Client: The target is a bacterial protein annotated as "Pathogenicity locus", with this sequence: MNNLKEYGKRQKQENSSGSQDLQTVPGIGKRIAQHLNAIGIYCVDDLKGRDPEELYSMDCIQKGFTEDRCELYVFRCAVYYAEHEEHDPEKLKWWYWKDKE

The starting binder is an antibody Fv: VH: DVQLQESGPSLVKPSQTLSLTCSVTGDSVTNEIWSWIRKFPGNRLEYMGYVSSTGKTYYNPSLKSRISITRDTSKNQYYLDLNSVTTEDTATYYCANLHGPYWGQGTLVTVSA VL: DIVLTQSPATLSVTPGNSVSLSCRASQSILNMLHWYQQKSHESPRLLIKATSTLMSGIPSRFSGSGSGTDFTLSINSVETEDFGMYFCQQYRQFPLTFGGGTKLEIK

The two are predicted to dock like this:
Amino acid sequence: MNNLKEYGKRQKQENSSGSQDLQTVPGIGKRIAQHLNAIGIYCVDDLKGRDPEELYSMDCIQKGFTEDRCELYVFRCAVYYAEHEEHDPEKLKWWYWKDKE
Amino acid sequence: DVQLQESGPSLVKPSQTLSLTCSVTGDSVTNEIWSWIRKFPGNRLEYMGYVSSTGKTYYNPSLKSRISITRDTSKNQYYLDLNSVTTEDTATYYCANLHGPYWGQGTLVTVSA
Amino acid sequence: DIVLTQSPATLSVTPGNSVSLSCRASQSILNMLHWYQQKSHESPRLLIKATSTLMSGIPSRFSGSGSGTDFTLSINSVETEDFGMYFCQQYRQFPLTFGGGTKLEIK
């Protein structure tokens, strides 16, 4: 089981032509990476310029139900991660992006 | 068993604001992303916008300066306001959830002098 | 905006025959397309999500296929309750857009 997961991750990364793998982003595991792949996000560069609310909405439409809001927080973190070369360590925690502003 | 029901005026004069209410029963308005869609004479459908589960909004750019979507969690309702209407805003207006199975019955709004 | 072009505009069919309805996108929308049915004086009803996934309660005579820019809704052995309008809708990008519809009517 664990070896199949690692093999699958390595194949994905090898197929990403010059782009950083989504699972390098804090809070993006295999499940969330697959959700992003289903709506056309395949690598970290694909997140640049995207609106996290729109990504979350597209994911909900694709699935046919309203997804857990933690996924939106992960998407907010992921877009921040992709759009900056240097990162504030506190902003790499997906729970920093909760709806408490 | 979620149900949506549109209510509001059936006739609005040009230059006025079209205001509609969607009443939600069987679920909390905070649990879904809620949309307004309209159908023009001639069967053309237009997606107008949504209000999210946290109150954030999206508006179709074609309407952006004229449209407002709001909600009242205590009444379990959400609303459409469309400003400065013209006869081209005559349509059947629907409330619906974003991902698709729940739609209201629709309400025809005619904009006429 | 992504334009969805549905054809034909009107399709006349004798109950029992099979039909295919076309939806073509102005750019790739992956599989991010829904099909709706709307009968006279009713609200739109979601038939198929994500190109090919049949919604609960929808008869198995309905099916969807395609990817990228070309999509098809198929109805095997049309029944009298199937007559009405059919719309495709994309969610690949905002604003969400609908096709112009195909009217399915009795021959």

Where do they meet?

Consultant: On a largely helical surface around target Ser57 and Ile61, plus the adjoining loop through Gly64, Phe65 and Thr66. The heavy chain also reaches target Tyr56 and Arg69, and the light chain Ile39 and Met58. Every structure and binding outcome here is computed, not measured. Numbering runs sequentially along each chain, not by an antibody scheme, and residues without a chain label are the target's. Each variant is built on the best design so far, the reference.

Client: How does a variant with heavy-chain Glu32Gly, Tyr50Phe and Thr54Ser and light-chain Tyr91Val stack up against the starting design?

Consultant: Behind it in predicted binding. The four positions give up hydrogen bonds to Thr66, Ser57, Arg69 and Gln62 respectively. New bonds to Glu53 and Thr66 apparently do not compensate, though no single edit can be blamed.

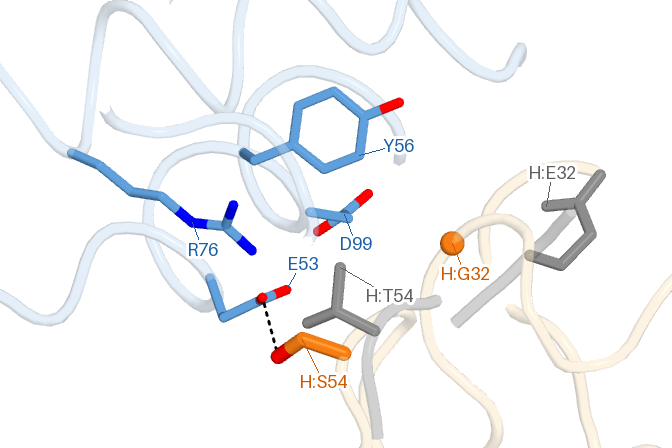
Heavy-chain Thr54Ser and Glu32Gly near target Glu53, Tyr56, Arg76 and Asp99, with old side chains gray, new ones orange and target residues blue. Throughout, dashed lines are the polar contacts of just the one model drawn; the discussion ignores those that don't recur across predictions.

Client: With heavy-chain Pro101Gln, would you expect a stronger or weaker binder?

Consultant: Stronger, as predicted, so it becomes the reference. This CDR-H3 proline has no steady contact, and glutamine only grazes Gly64. Heavy-chain Tyr50 gains packing on Ser57, and heavy-chain Ser53 a backbone hydrogen bond to Arg69. Removing the rigid proline may let the binder settle better.

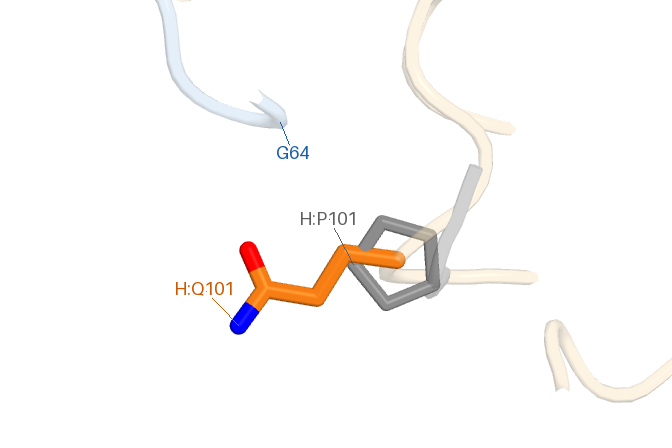
Heavy-chain Pro101Gln beside target Gly64.

Client: How would you characterise the impact of heavy-chain Tyr50His on the bound state?

Consultant: The modelled bound state is essentially unaltered, and the reference stays. In CDR-H2, tyrosine packs against Ser57 and hydrogen-bonds to it, while histidine merely brushes it. That bond seems dispensable.

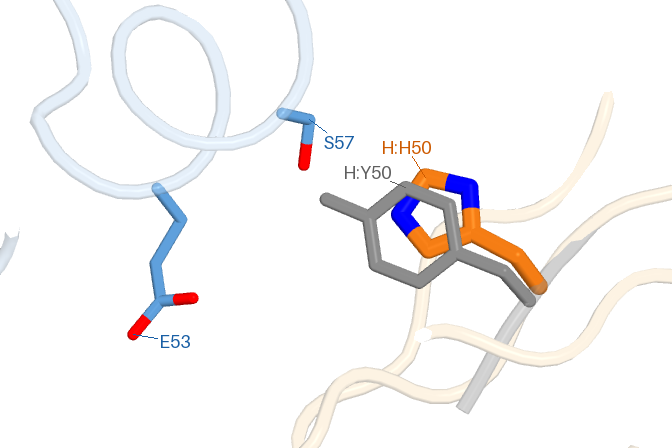
Heavy-chain Tyr50His with target Glu53 and Ser57.

Client: Is the predicted effect of heavy-chain Tyr50Asn on affinity positive, negative or null?

Consultant: Strongly negative. The binder adopts a different pose, with asparagine bonded to the Gly64 backbone instead of Ser57. Since histidine is tolerated, a ring here may help seat the antibody.

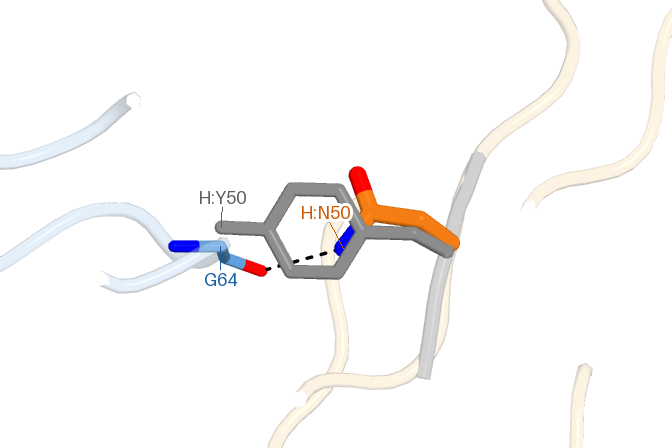
Heavy-chain Tyr50Asn and target Gly64, with the old binder overlaid on the new pose.

Client: How does heavy-chain Ser53Asp with light-chain Tyr91Phe, Phe94Tyr and Leu96Glu compare with the reference?

Consultant: Far behind in predicted binding, with no reliable pose to inspect. In the reference, light-chain Leu96 lies against Ile61 and light-chain Tyr91 bonds to Gln62. Burying a charge beside Ile61 is a plausible cost, but the edits cannot be separated.

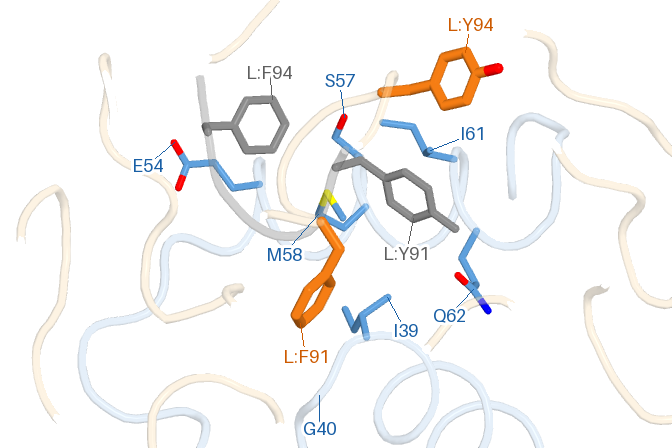
Light-chain Tyr91Phe and Phe94Tyr near target Glu54, Ser57, Met58, Ile61 and Gln62.

Client: Would light-chain Met32Ala make a stronger or weaker binder?

Consultant: Much weaker, by prediction. This CDR-L1 methionine rests on the hydrophobic pair Ile39 and Met58, which alanine cannot reach. Light-chain Asn31 and Tyr91 also lose their hydrogen bonds to Gln62, suggesting that methionine steadies its neighbours.

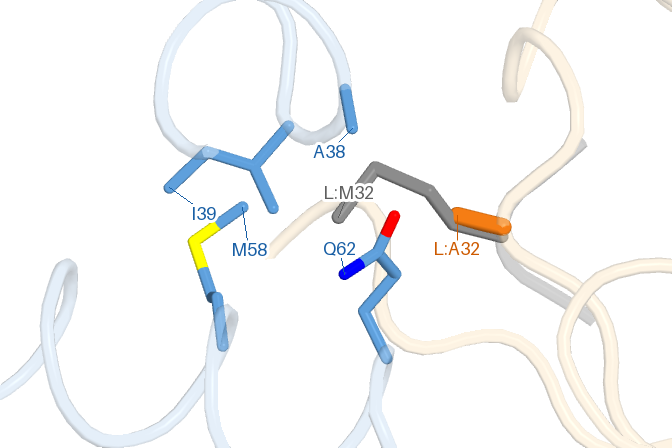
Light-chain Met32Ala with target Ala38, Ile39, Met58 and Gln62.

Client: What do heavy-chain Thr54Ser and light-chain Met32Trp, Ala50Pro and Phe94Leu do to the bound state?

Consultant: It is greatly destabilised in the model, and the placement becomes uncertain. Light-chain Met32 and Phe94 both cover Met58 in the reference, so reshaping both may spoil that fit. Proline could also distort CDR-L2.

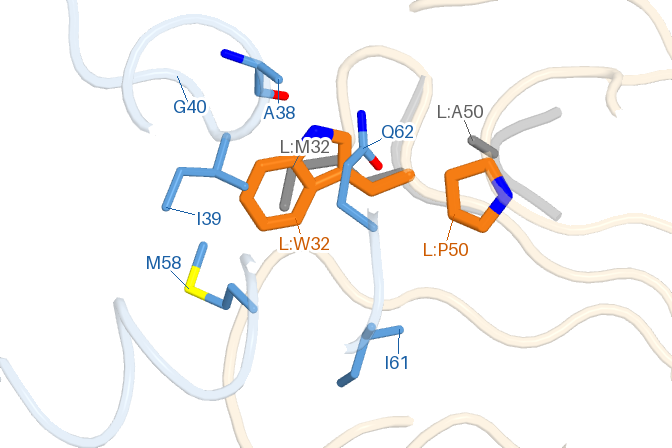
Light-chain Met32Trp and Ala50Pro overlaid on the earlier pose, near target Ile39, Met58 and Gln62.

Client: What is the expected effect on affinity of heavy-chain Leu98Phe with light-chain Ala50Gly, Arg92Lys and Phe94Tyr?

Consultant: Strongly negative, without a trustworthy pose. Heavy-chain Leu98 in CDR-H3 normally sits against Ser57 and Ile61, where a ring might be too bulky, though that is unproven. Lysine also keeps the positive charge that light-chain Arg92 holds near Arg50.

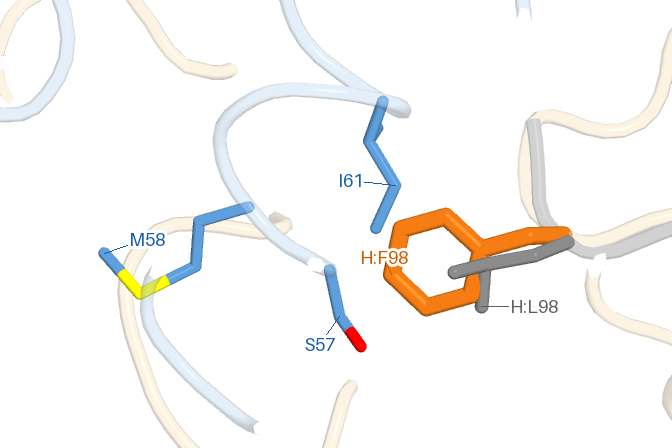
Heavy-chain Leu98Phe overlaid on the earlier pose, with target Ser57, Met58 and Ile61.

Client: How does heavy-chain Ser53Tyr stack up against the reference?

Consultant: Behind it in predicted binding. Tyrosine in this CDR-H2 position packs on Tyr56 and Arg69, but the backbone hydrogen bond to Arg69 disappears, as does heavy-chain Thr54's packing there. The long side chain may push the loop out of position.

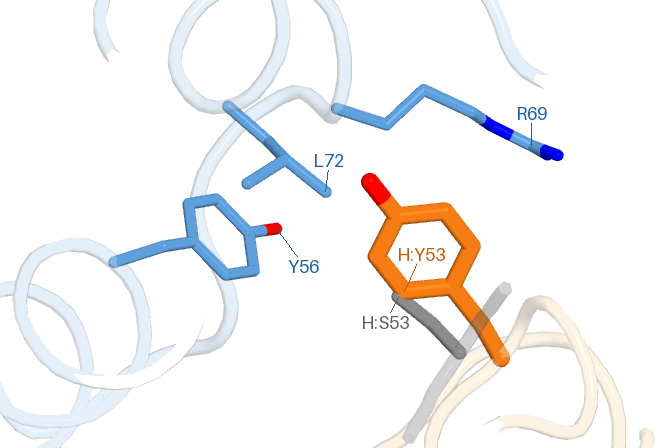
Heavy-chain Ser53Tyr with target Tyr56, Arg69 and Leu72.

Client: With heavy-chain Glu32Gln, Ser53Thr and His99Leu and light-chain Met55Glu, would you predict a stronger or weaker binder?

Consultant: Weaker. Leucine adds packing on Cys60 and Ile61, and threonine keeps the Arg69 bond, but glutamine drops the bond to Thr66. Light-chain His34 and Lys49 also let go of the Ile61 and Lys63 backbones, while the new glutamate has no steady contact. Those lost bonds may outweigh the packing.

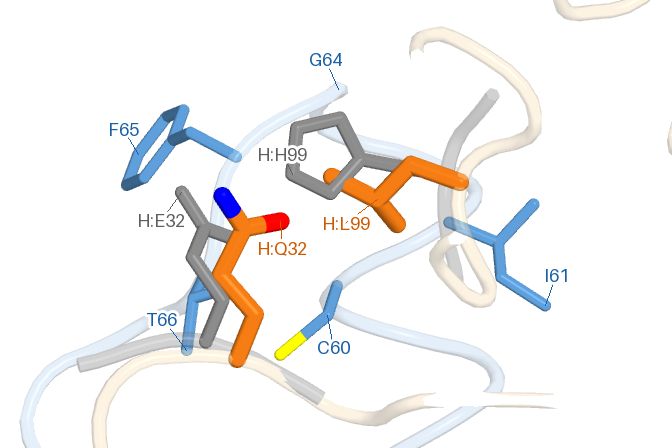
Heavy-chain His99Leu and Glu32Gln with target Cys60, Ile61, Gly64, Phe65 and Thr66.

Client: How does light-chain Asn31Gln affect the bound state?

Consultant: It is about unchanged in the model, so the edit is not kept. The CDR-L1 asparagine hydrogen-bonds to Gln62, whereas glutamine finds no steady partner. That bond evidently contributes little.

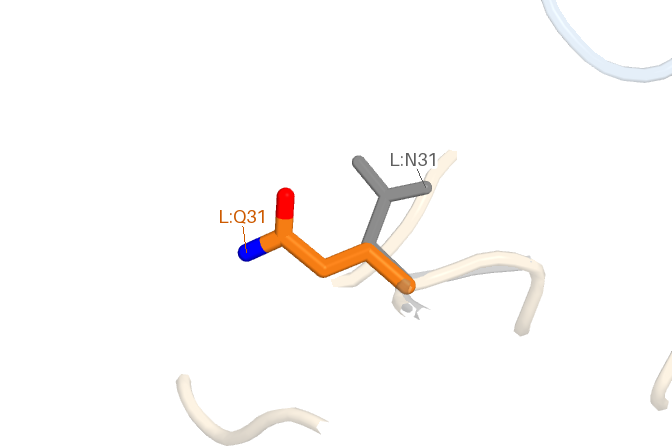
Light-chain Asn31Gln, with the old binder overlaid on the new pose and no target residue near enough to draw.

Client: Is the predicted effect of heavy-chain Ser53His on affinity positive, negative or null?

Consultant: Positive, and this is the new reference. Histidine keeps the backbone bond to Arg69, packs on Tyr56 and Arg69, and hydrogen-bonds to Tyr56. Its compact, polar ring seems to fill the space without the disruption tyrosine causes.

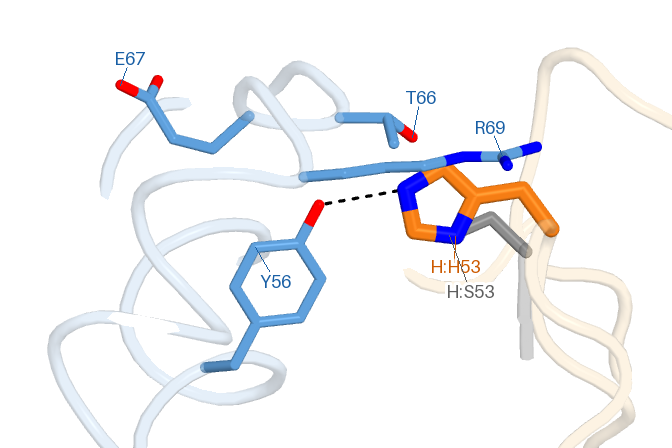
Heavy-chain Ser53His with target Tyr56, Thr66, Glu67 and Arg69.

Client: Where do heavy-chain Glu32Gln and His53Ser with light-chain Tyr91Phe and Phe94Leu stand against that reference?

Consultant: Far behind in predicted binding, with no dependable pose. The variant undoes the histidine gain, removes the hydroxyl that bonds to Gln62, and takes away the ring covering Glu54, Ser57 and Met58. These losses may add up.

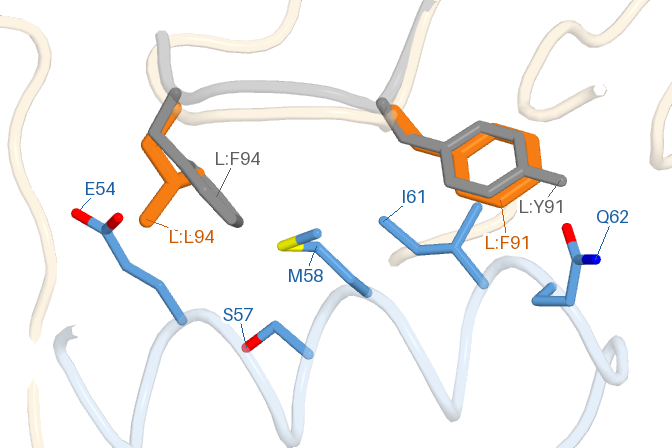
Light-chain Tyr91Phe and Phe94Leu overlaid on the earlier pose, near target Glu54, Ser57, Met58, Ile61 and Gln62.

Client: Would heavy-chain His99Val give a stronger or weaker binder?

Consultant: Neither; it is predicted to be comparable, and the reference stays. At this CDR-H3 position, valine loses histidine's bond to the Gly64 backbone, still packs on Gly64 and Phe65, and adds Cys60 and Ile61. Nonpolar contact seems a fair exchange for the bond.

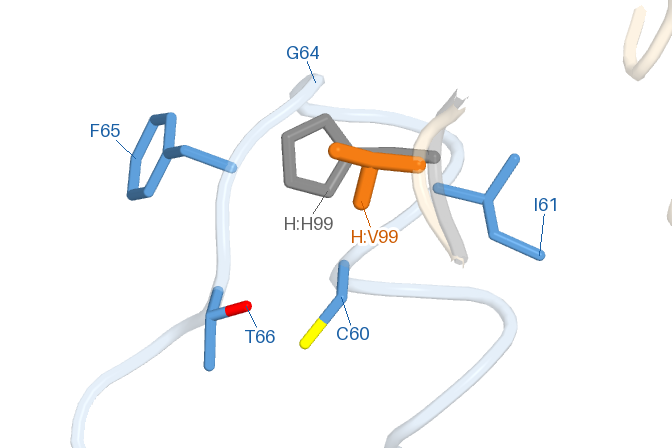
Heavy-chain His99Val with target Cys60, Ile61, Gly64, Phe65 and Thr66.

Client: What is the impact on the bound state of heavy-chain Asn31Thr and Leu98Ser with light-chain Met32Arg and Phe94Asn?

Consultant: The model shows it severely destabilised, with no convincing placement. Three hydrophobic side chains that cover Ile39, Met58 and Ile61 become polar or charged, which probably leaves that greasy surface poorly matched.

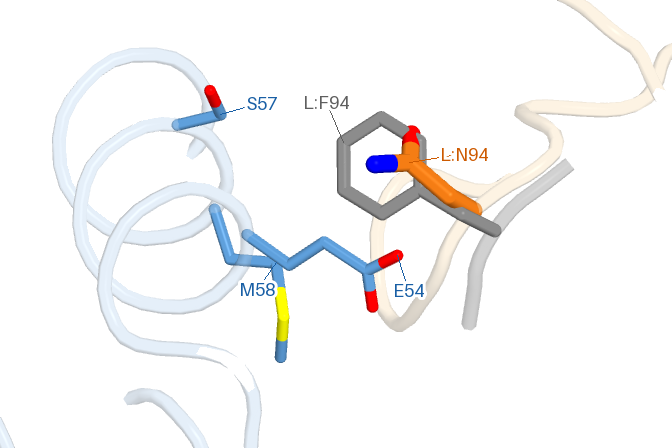
Light-chain Phe94Asn overlaid on the earlier pose, with target Glu54, Ser57 and Met58.

Client: And the expected effect on affinity of heavy-chain His99Asn and Gln101His with light-chain Lys49Glu and Phe94Asp?

Consultant: Strongly negative. Aspartate gains a backbone bond but puts its charge beside the equally negative Glu54 and gives up Met58. Glutamate loses the framework lysine's bond to the Lys63 backbone, and asparagine loses the one to Gly64. Repulsion and lost contacts probably both contribute.

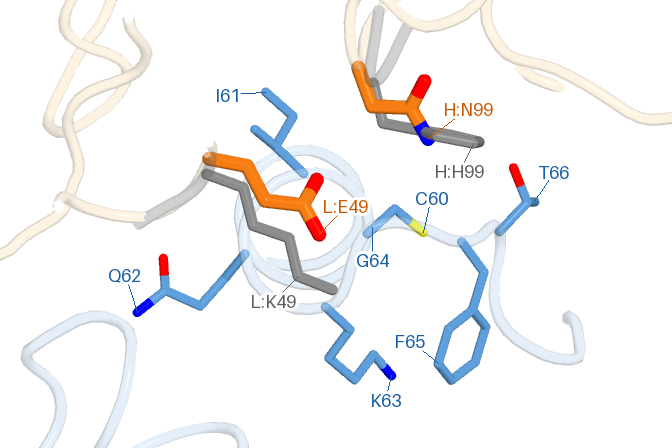
Heavy-chain His99Asn and light-chain Lys49Glu beside target residues Cys60 through Thr66.

Client: How do heavy-chain Ile33Phe, Leu98Ile and His99Ala with light-chain Phe94Tyr stack up against the reference?

Consultant: Ahead in predicted binding, so all four carry forward. In CDR-H1, phenylalanine extends the packing from Tyr56 to Glu53 and Ser57. Isoleucine keeps Ser57 and Ile61, and alanine keeps its packing on Gly64 and Phe65. The new tyrosine still covers Glu54 and Met58 and bonds to Ser57, as heavy-chain Tyr50 stops doing so. Heavy-chain His53 trades Tyr56 for bonds to Arg69 and Asp99. The credit belongs to the combination, especially as light-chain Phe94Tyr also appears in two variants that fare poorly.

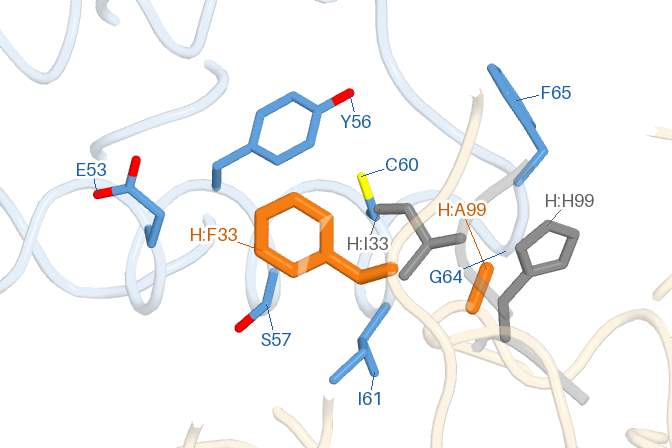
Heavy-chain His99Ala and Ile33Phe near target Glu53, Tyr56, Ser57, Gly64 and Phe65.

Client: Would you expect light-chain Leu30Gly to bind more strongly or more weakly?

Consultant: Neither; the prediction is comparable, so leucine stays. It only skims Gly40 and Tyr42 from CDR-L1, and glycine has no steady contact. Light-chain Tyr91 loses its Gln62 bond while the heavy chain gains contacts, perhaps offsetting it.

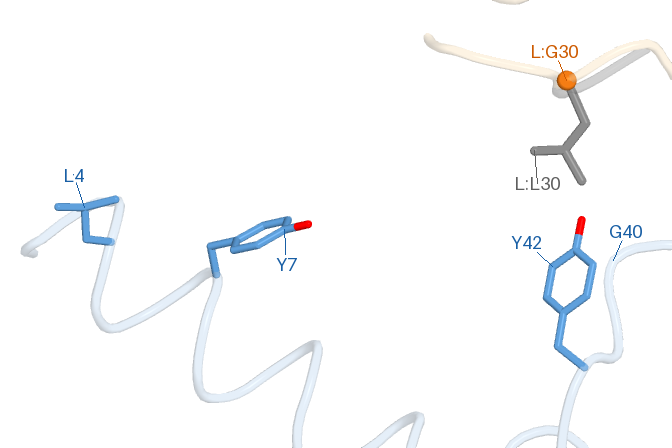
Light-chain Leu30Gly with target Leu4, Tyr7, Gly40 and Tyr42.

Client: Which design is best overall?

Consultant: The one carrying heavy-chain Ile33Phe, Ser53His, Leu98Ile, His99Ala and Pro101Gln with light-chain Phe94Tyr. It is predicted to bind far better than the start, with a confidently modelled interface: VH: DVQLQESGPSLVKPSQTLSLTCSVTGDSVTNEFWSWIRKFPGNRLEYMGYVSHTGKTYYNPSLKSRISITRDTSKNQYYLDLNSVTTEDTATYYCANIAGQYWGQGTLVTVSA VL: DIVLTQSPATLSVTPGNSVSLSCRASQSILNMLHWYQQKSHESPRLLIKATSTLMSGIPSRFSGSGSGTDFTLSINSVETEDFGMYFCQQYRQYPLTFGGGTKLEIK

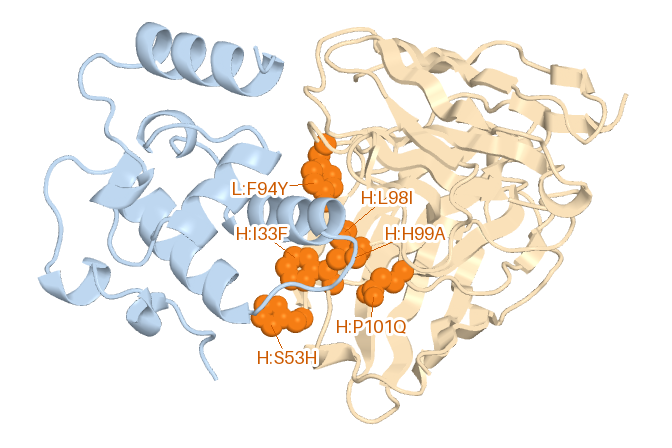
The final complex, target pale blue and binder pale orange, with side chains that differ from the start as orange spheres.

Client: So what does this target want from a binder?

Consultant: The predictions favor hydrophobic cover over Ile39, Met58 and Ile61: methionine at light-chain 32, aromatics at light-chain 91 and 94, and aliphatic side chains at light-chain 96 and heavy-chain 98. Of these, only the methionine is tested alone. They also favor rings at heavy-chain 33 and 50, histidine at heavy-chain 53 beside Arg69, and glutamine over proline at heavy-chain 101. Heavy-chain 99 accepts a small nonpolar residue against Gly64 and Phe65.

Around that core, the best design keeps hydrogen bonds from heavy-chain Glu32 to Thr66 and from light-chain His34 and Lys49 to the target backbone, while heavy-chain Lys56 forms salt bridges with Asp51 and Glu53. The predictions argue against alanine at light-chain 32, asparagine at heavy-chain 50 and tyrosine at heavy-chain 53. Less directly, they warn against an acid beside Glu54 and polar or charged replacements in the hydrophobic core.